User: What is the target?

Model: It is an HK97 gp10 family phage protein from Prolixibacteraceae, possibly a single domain of it.

User: Where does the 94-residue minibinder sit? These are the sequences.

Target: MKGKMIVTNMGAMFRALDKQVKDAEWQTQQLLKYAGEQFLRRARLNKEFKDDTGNLQSSIGYVVAKNRRIIINAIEGLEPEKQTAKGKTYGVRLAEAIIADYPMGYVLVGVAGMEYGVYVEANGKDVITGSIPQTKKLIREIMDELKK

Starting binder: MKRFRYRLGGLEFEAYQDEDGEAILTVRRNGEVLVRYESEDEDPFVVLVIFVAVFKDIELLAIDKSLRELFLYFVENVDEILDKYKELLEELLQ

Model: A binder strand pairs with the target's N-terminal strand, while two binder helices lie against the target's helices and a loop. All structures and outcomes here are model predictions, untested by experiment. Each mutant is compared with the reference, the best design so far. Substitutions are in the binder, and the partners they touch are in the target.

User: What about Y37V, S39V and D64M? Tyr37 covers the target's Met1 and Gly3 to Met5, while Ser39 grazes Lys2 and Asp64 grazes Gly105.

Model: They are predicted to diminish binding greatly, and no reliable complex emerges. Valine probably cannot cover the target's strand as tyrosine does, though no substitution is isolated.

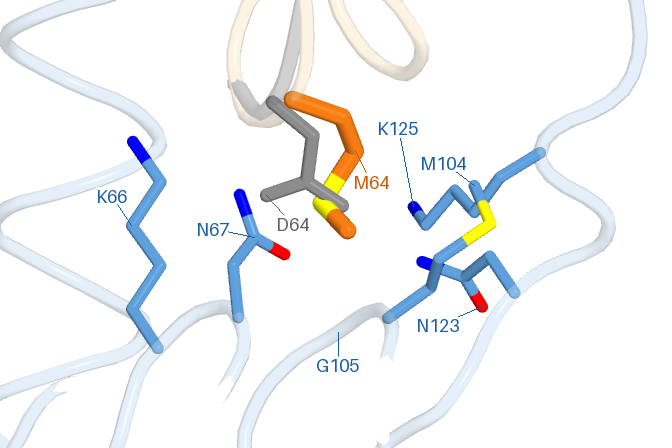
D64M near target Gly105 and Asn123, with the old side chain gray, the new one orange and target residues blue. Here and below, any dashes link polar atoms that lie close in one sampled model; a bond that most other predictions lack is treated as absent in the text.

User: And V35M, L67H and L92I? Val35 touches Met5, Leu67 meets Leu17, Asp18 and Val21, and Leu92 reaches Lys136, Ile139, Arg140 and Met143.

Model: These are predicted to be harmless. Met35 adds Val7 and Met13, His67 keeps its partners and hydrogen-bonds to Asp18, and Ile92 loses Met143. Gains and losses may cancel.

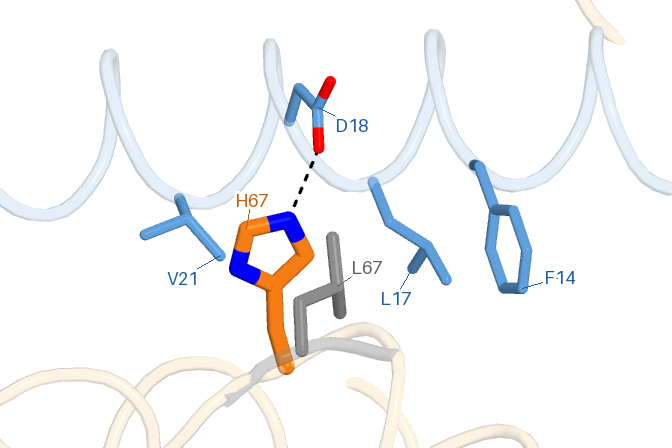
L67H beside target Leu17, Asp18 and Val21.

User: How do F45M, L67R and R68L fare? Phe45 rests on Met143 and Leu146, Leu67 on Leu17, Asp18 and Val21, and Arg68 on Phe14.

Model: They are expected to hurt badly, leaving the binder's placement uncertain. Arginine's charge may suit the largely nonpolar patch at position 67 poorly, but the others could contribute.

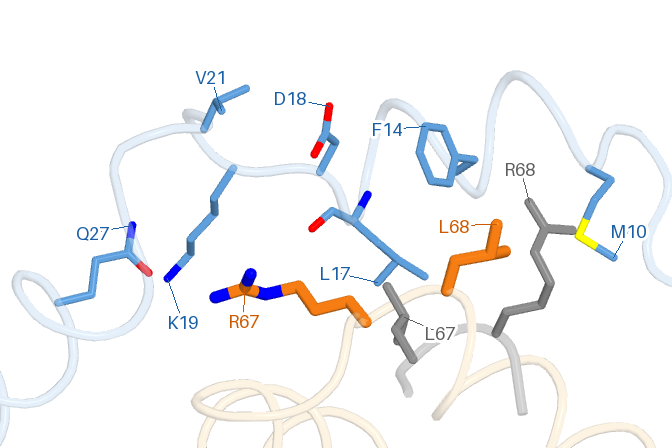
L67R and R68L near target Phe14, Leu17 and Val21.

User: Consider L60I, D64F and L88I. Leu60 and Asp64 make glancing contacts, and Leu88 touches Gly130, Thr135, Lys136 and Ile139.

Model: Little change is predicted. Ile60 stays peripheral, Phe64 gains Gly105 and Tyr106, and Ile88 loses Gly130. The binder's Glu91 also loses its salt bridge to Lys136, perhaps offsetting the new packing.

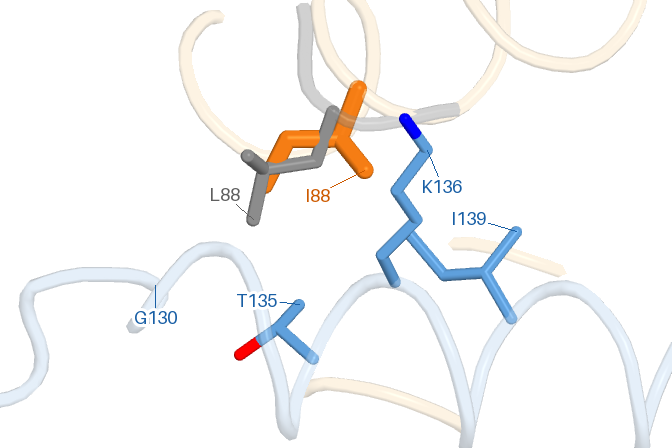
L88I beside target Gly130, Thr135, Lys136 and Ile139.

User: What about F51L, F71E and I81L? Phe51 touches Met5, Ile81 touches Ile128, and Phe71 sits among Val7, Met10, Met13, Phe14 and Leu17.

Model: This set is predicted to be very harmful, with no dependable binding arrangement. Glu71 is the likeliest cause, since burying a charge among hydrophobic side chains is costly.

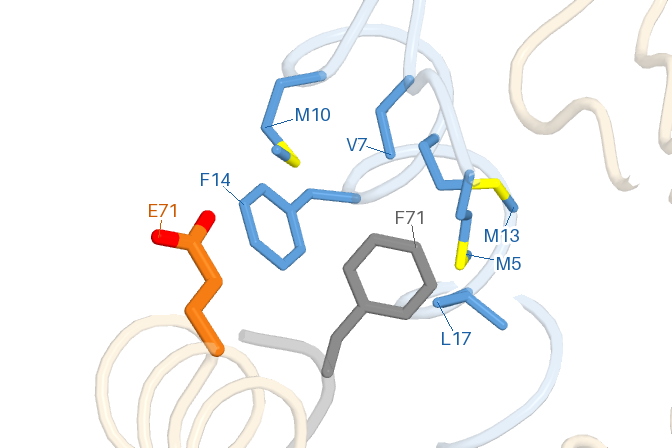
F71E, laid onto the earlier design's pose, among target Val7, Met10, Met13, Phe14 and Leu17.

User: And E42I, F71Y and Y85S? Glu42 touches Met1, Phe71 fills that same pocket, and Tyr85 covers Ile128, Gly130 and Thr135.

Model: A steep drop in binding is predicted, without a trustworthy complex. The pocket may reject even a hydroxyl, or serine may leave a gap where Tyr85 sits.

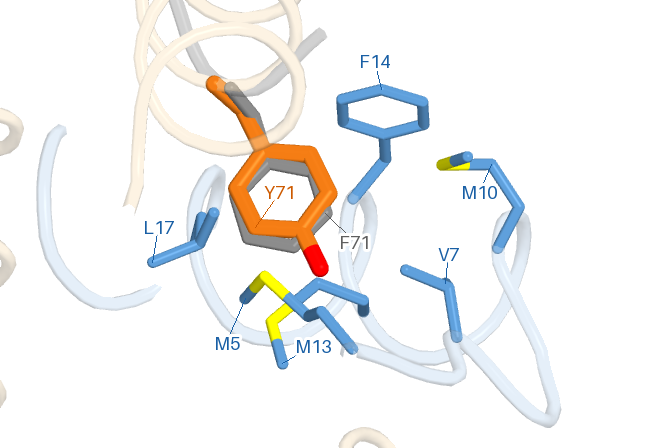
F71Y among target Val7, Met10, Met13, Phe14 and Leu17.

User: What do L8Y, L34F and V49T do? Leu8 grazes Gln20, Leu34 bonds to Thr8 and touches Ala12 and Met13, and Val49 meets Ile142 and Met143.

Model: They are expected to hurt. Tyr8 remains marginal, Phe34 trades Ala12 for Ala16 and loses a hydrogen bond to Thr8, and Thr49 loses Met143. A crowded strand edge or a hydroxyl on a hydrophobic face could explain it.

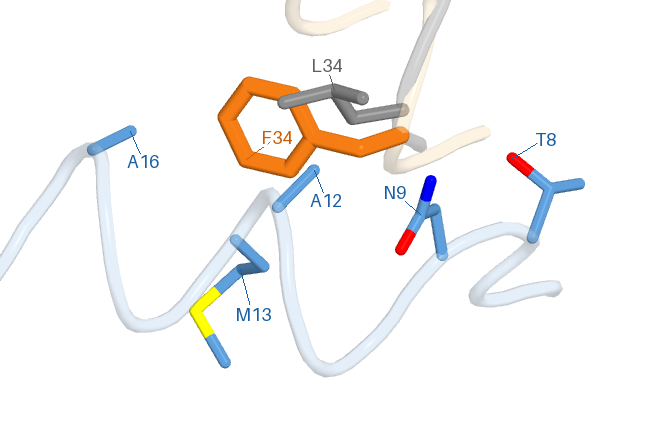
L34F near target Thr8, Ala12, Met13 and Ala16.

User: How about R29D, E59I and D64F? Arg29 touches Ala16, Glu59 hydrogen-bonds to Gln20, and Asp64 skims Gly105 and Asn123.

Model: Together they are predicted to boost binding, and this mutant becomes the reference. Asp29 hardly reaches Ala16, but Ile59 lies against Leu17, Gln20 and Val21, and Phe64 against Lys66, Gly105, Tyr106 and Ala122. Added nonpolar packing is a plausible reason, although D64F brings no net gain with its earlier companions.

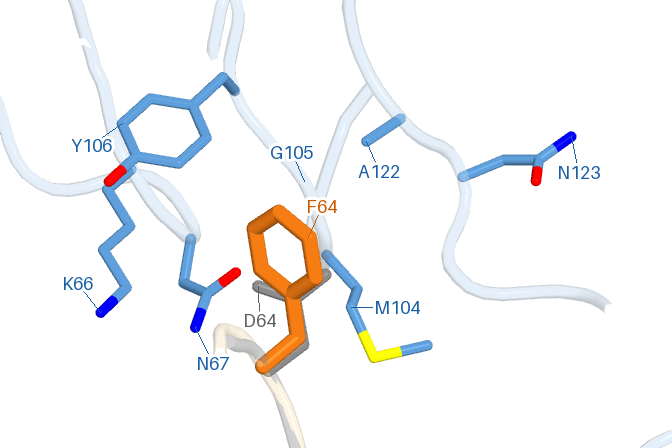
D64F beside target Lys66, Gly105, Tyr106 and Ala122.

User: From there, what about I59T, L61N and I63Y? Ile59 has those new partners, Leu61 touches Gly124, and Ile63 touches Ala24, Glu25 and Tyr106, with a backbone bond to Lys66.

Model: Binding is predicted to diminish sharply. Thr59 loses Leu17, while Asn61 and Tyr63 hydrogen-bond to the backbones of Ile128 and Ala24. Those bonds apparently fail to repay the lost hydrophobic contact.

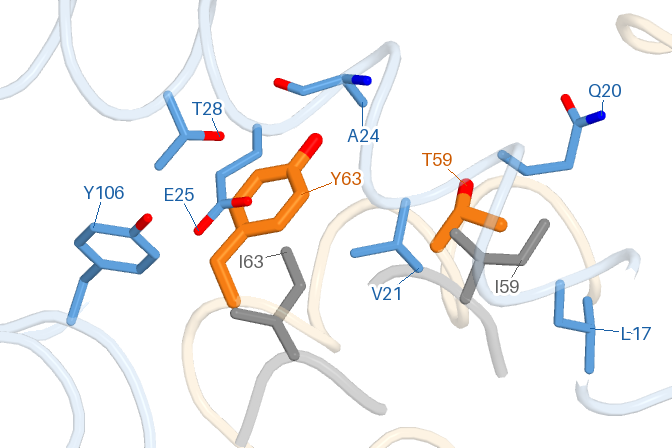
I63Y and I59T near target Leu17, Val21, Ala24 and Glu25.

User: And I63Q, F64P and L92E? Ile63 and Phe64 both meet Lys66 and Tyr106, and Leu92 spans Lys136 to Met143.

Model: The combination is predicted to be harmful. Gln63 shifts to Lys66 and Asn67, Pro64 holds no lasting contact, and Glu92 gives up Ile139 and Met143 for a salt bridge with Arg140. Proline may also distort the end of the binder's helix.

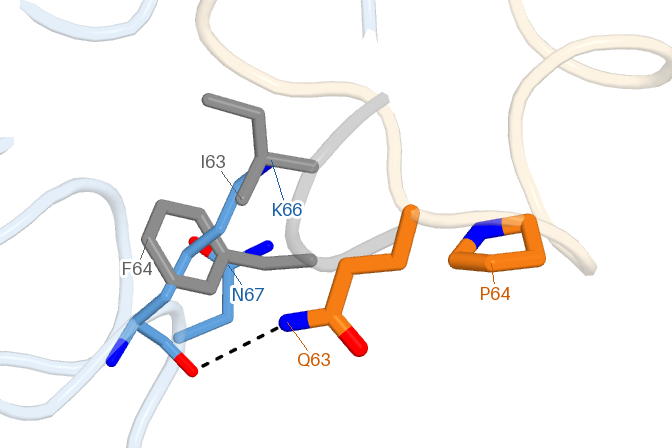
I63Q and F64P near target Lys66 and Asn67, with the old binder laid onto the new pose.

User: What of L34I, F74R and E91Q? Leu34 pairs with Thr8, Phe74 touches Met5, and Glu91 forms a salt bridge with Lys136.

Model: They are expected to make little difference. Ile34 adds a backbone bond with Asn9, Arg74 bonds to the Ile128 backbone, and Gln91 hydrogen-bonds to Lys136. Each seems to find a workable alternative.

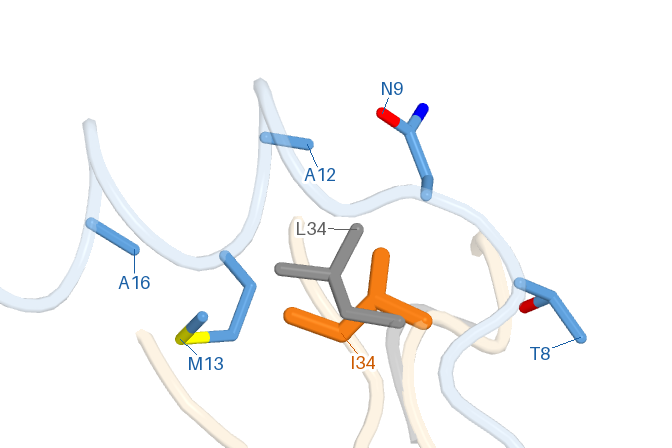
L34I beside target Thr8, Asn9, Ala12 and Met13.

User: Consider Y6F, E32A and A62L. Tyr6 lies along Ile142, Glu145 and Leu146 and hydrogen-bonds to Glu145, Glu32 bonds to Asn9, and Ala62 touches Val21.

Model: These are expected to hurt considerably. Phe6 keeps the packing but loses the bond, Ala32 lets go of Asn9, and Leu62 finds no additional partner. The missing hydrogen bonds may matter, as may crowding at position 62.

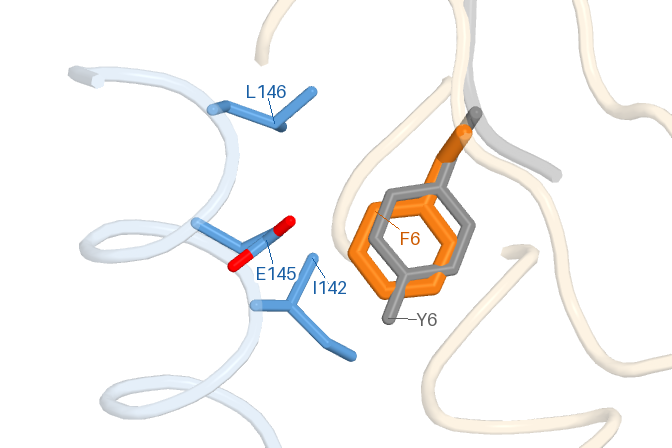
Y6F beside target Ile142, Glu145 and Leu146.

User: What about V52L, F64T and L88F? Val52 touches Ile142, Phe64 covers Lys66, Gly105, Tyr106 and Ala122, and Leu88 meets Ile132, Thr135 and Lys136.

Model: The trio is predicted to be harmless. Leu52 keeps Ile142, Thr64 keeps Gly105 and Tyr106, and Phe88 swaps Ile132 for Ile139. The ring at 64 seems dispensable, though new salt bridges elsewhere may compensate.

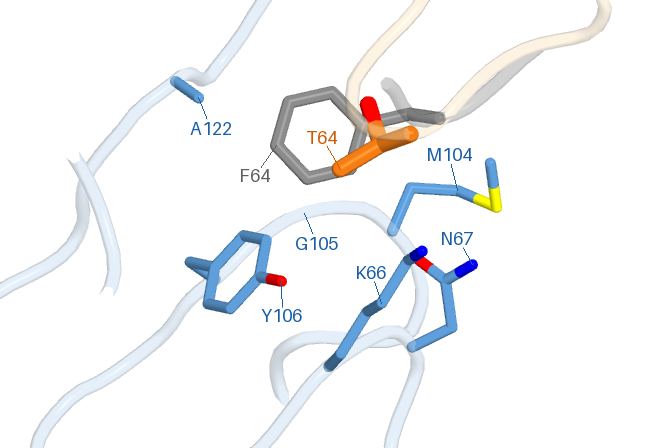
F64T near target Gly105 and Tyr106.

User: And E42S, F45M and I63Q? Glu42 touches Met1, Phe45 touches Met143 and Leu146, and Ile63 touches Ala24, Glu25 and Tyr106.

Model: Predicted binding holds about level. Ser42 and Met45 mostly withdraw, while Gln63 retains Ala24, Glu25 and the backbone bond to Lys66. That suggests F45M and I63Q are not the main causes of their earlier mutants' losses.

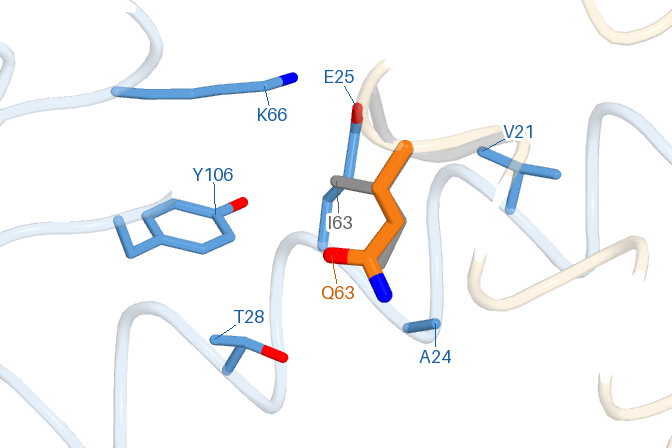
I63Q near target Ala24, Glu25 and Lys66.

User: How do L11F, E42F and L82I fare? Leu11 touches Met13, and Glu42 and Leu82 both touch Met1.

Model: They are expected neither to help nor to hurt. Phe11 extends to Ala16, Leu17 and Gln20, and Phe42 stays on Met1, but Ile82 loses contact. The binder's Tyr37 and Ile50 also leave Met1, perhaps cancelling the gain.

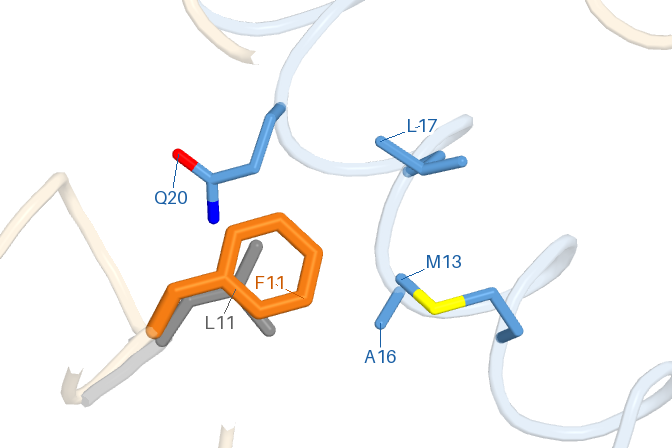
L11F beside target Met13, Ala16, Leu17 and Gln20.

User: What about A62F, D79E and L92I? Ala62 faces Val21, Asp79 touches Met1 and Lys2 and bonds to the Gly3 backbone, and Leu92 spans Lys136 to Met143.

Model: They are predicted to be very harmful, and no convincing complex forms. L92I is tolerated in an earlier mutant, so suspicion falls on the other two. Both larger replacements for Ala62 accompany large losses, hinting at limited room.

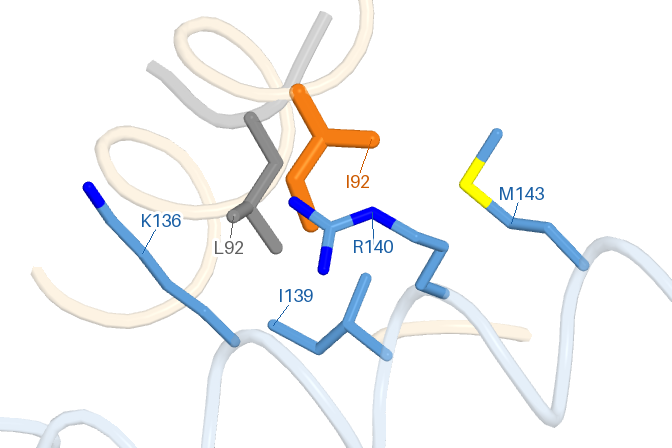
L92I near target Lys136, Ile139, Arg140 and Met143.

User: And E38V, I63R and Y73R? Glu38 pairs with Lys4 through its backbone, Ile63 touches Ala24, Glu25 and Tyr106, and Tyr73 grazes Ile128.

Model: These are expected to help, making this mutant the reference. Val38 preserves the pairing. Arg63 keeps Ala24 and Glu25, hydrogen-bonds to Thr28 and forms a salt bridge with Glu121, while Arg73 forms one with Asp126. Matching these acidic residues probably helps, though neither arginine is tested alone.

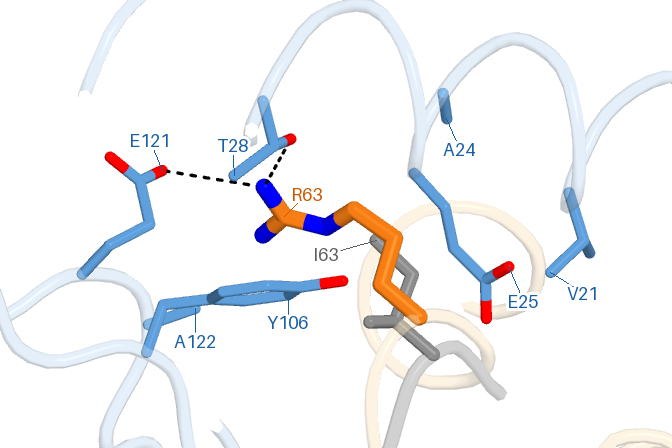
I63R among target Ala24, Glu25, Thr28 and Glu121.

User: What do I50Y, V52T and D57L do? Ile50 touches Met1, Val52 touches Ile142, and Asp57 hydrogen-bonds to Thr135.

Model: They are predicted to diminish binding greatly. Tyr50 stays on Met1, but Thr52 and Leu57 hold no stable contacts, and the binder's Tyr6 loses Ile142 and Glu145. Reversing polarity at 52 and 57 may loosen the grip on this target helix.

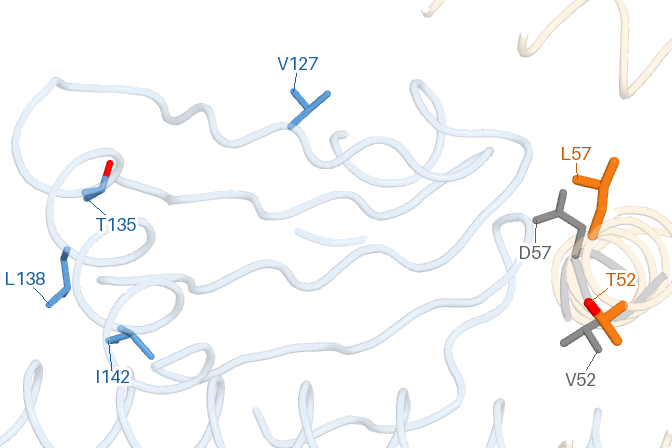
D57L and V52T near target Thr135, Leu138 and Ile142.

User: Which design is best overall?

Model: The one carrying R29D, E38V, E59I, I63R, D64F and Y73R. It has a confidently modelled interface and is predicted to bind far better than the start.

Its sequence is: MKRFRYRLGGLEFEAYQDEDGEAILTVRDNGEVLVRYVSEDEDPFVVLVIFVAVFKDIILLARFKSLRELFLRFVENVDEILDKYKELLEELLQ

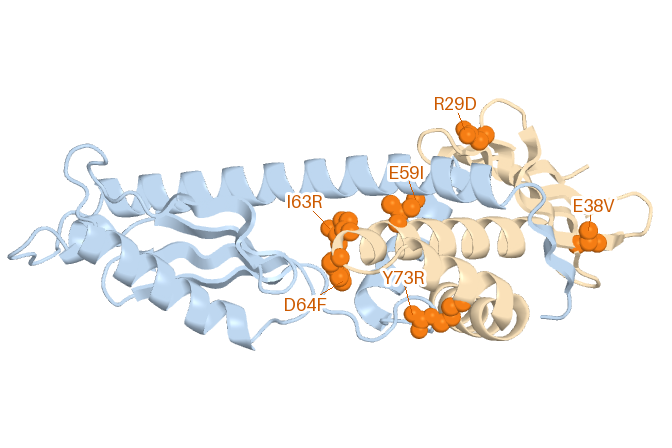
The final complex, with the target pale blue, the binder pale orange and side chains that differ from the start as orange spheres.

User: So what does this target want from a binder?

Model: The predictions favor backbone pairing of binder residues 34 to 38 with the target's N-terminal strand, with Tyr37 covering it. They favor hydrophobic binder side chains: Phe71 in the pocket around Met13, Phe14 and Leu17, Ile59 against Leu17 and Val21, and aliphatic residues at 49 and 52 against Ile142. Around that core, they favor arginines at 63 and 73 facing Glu121 and Asp126, and keeping the bonds from binder Tyr6 to Glu145 and binder Asp57 to Thr135.

Binder positions 42, 88 and 91 appear tolerant. The predictions argue against polar groups at 49, 52 and 71, bulk at 62, proline at 64 and shrinking Tyr37 or Tyr85. Because substitutions always come in groups, each preference remains an inference.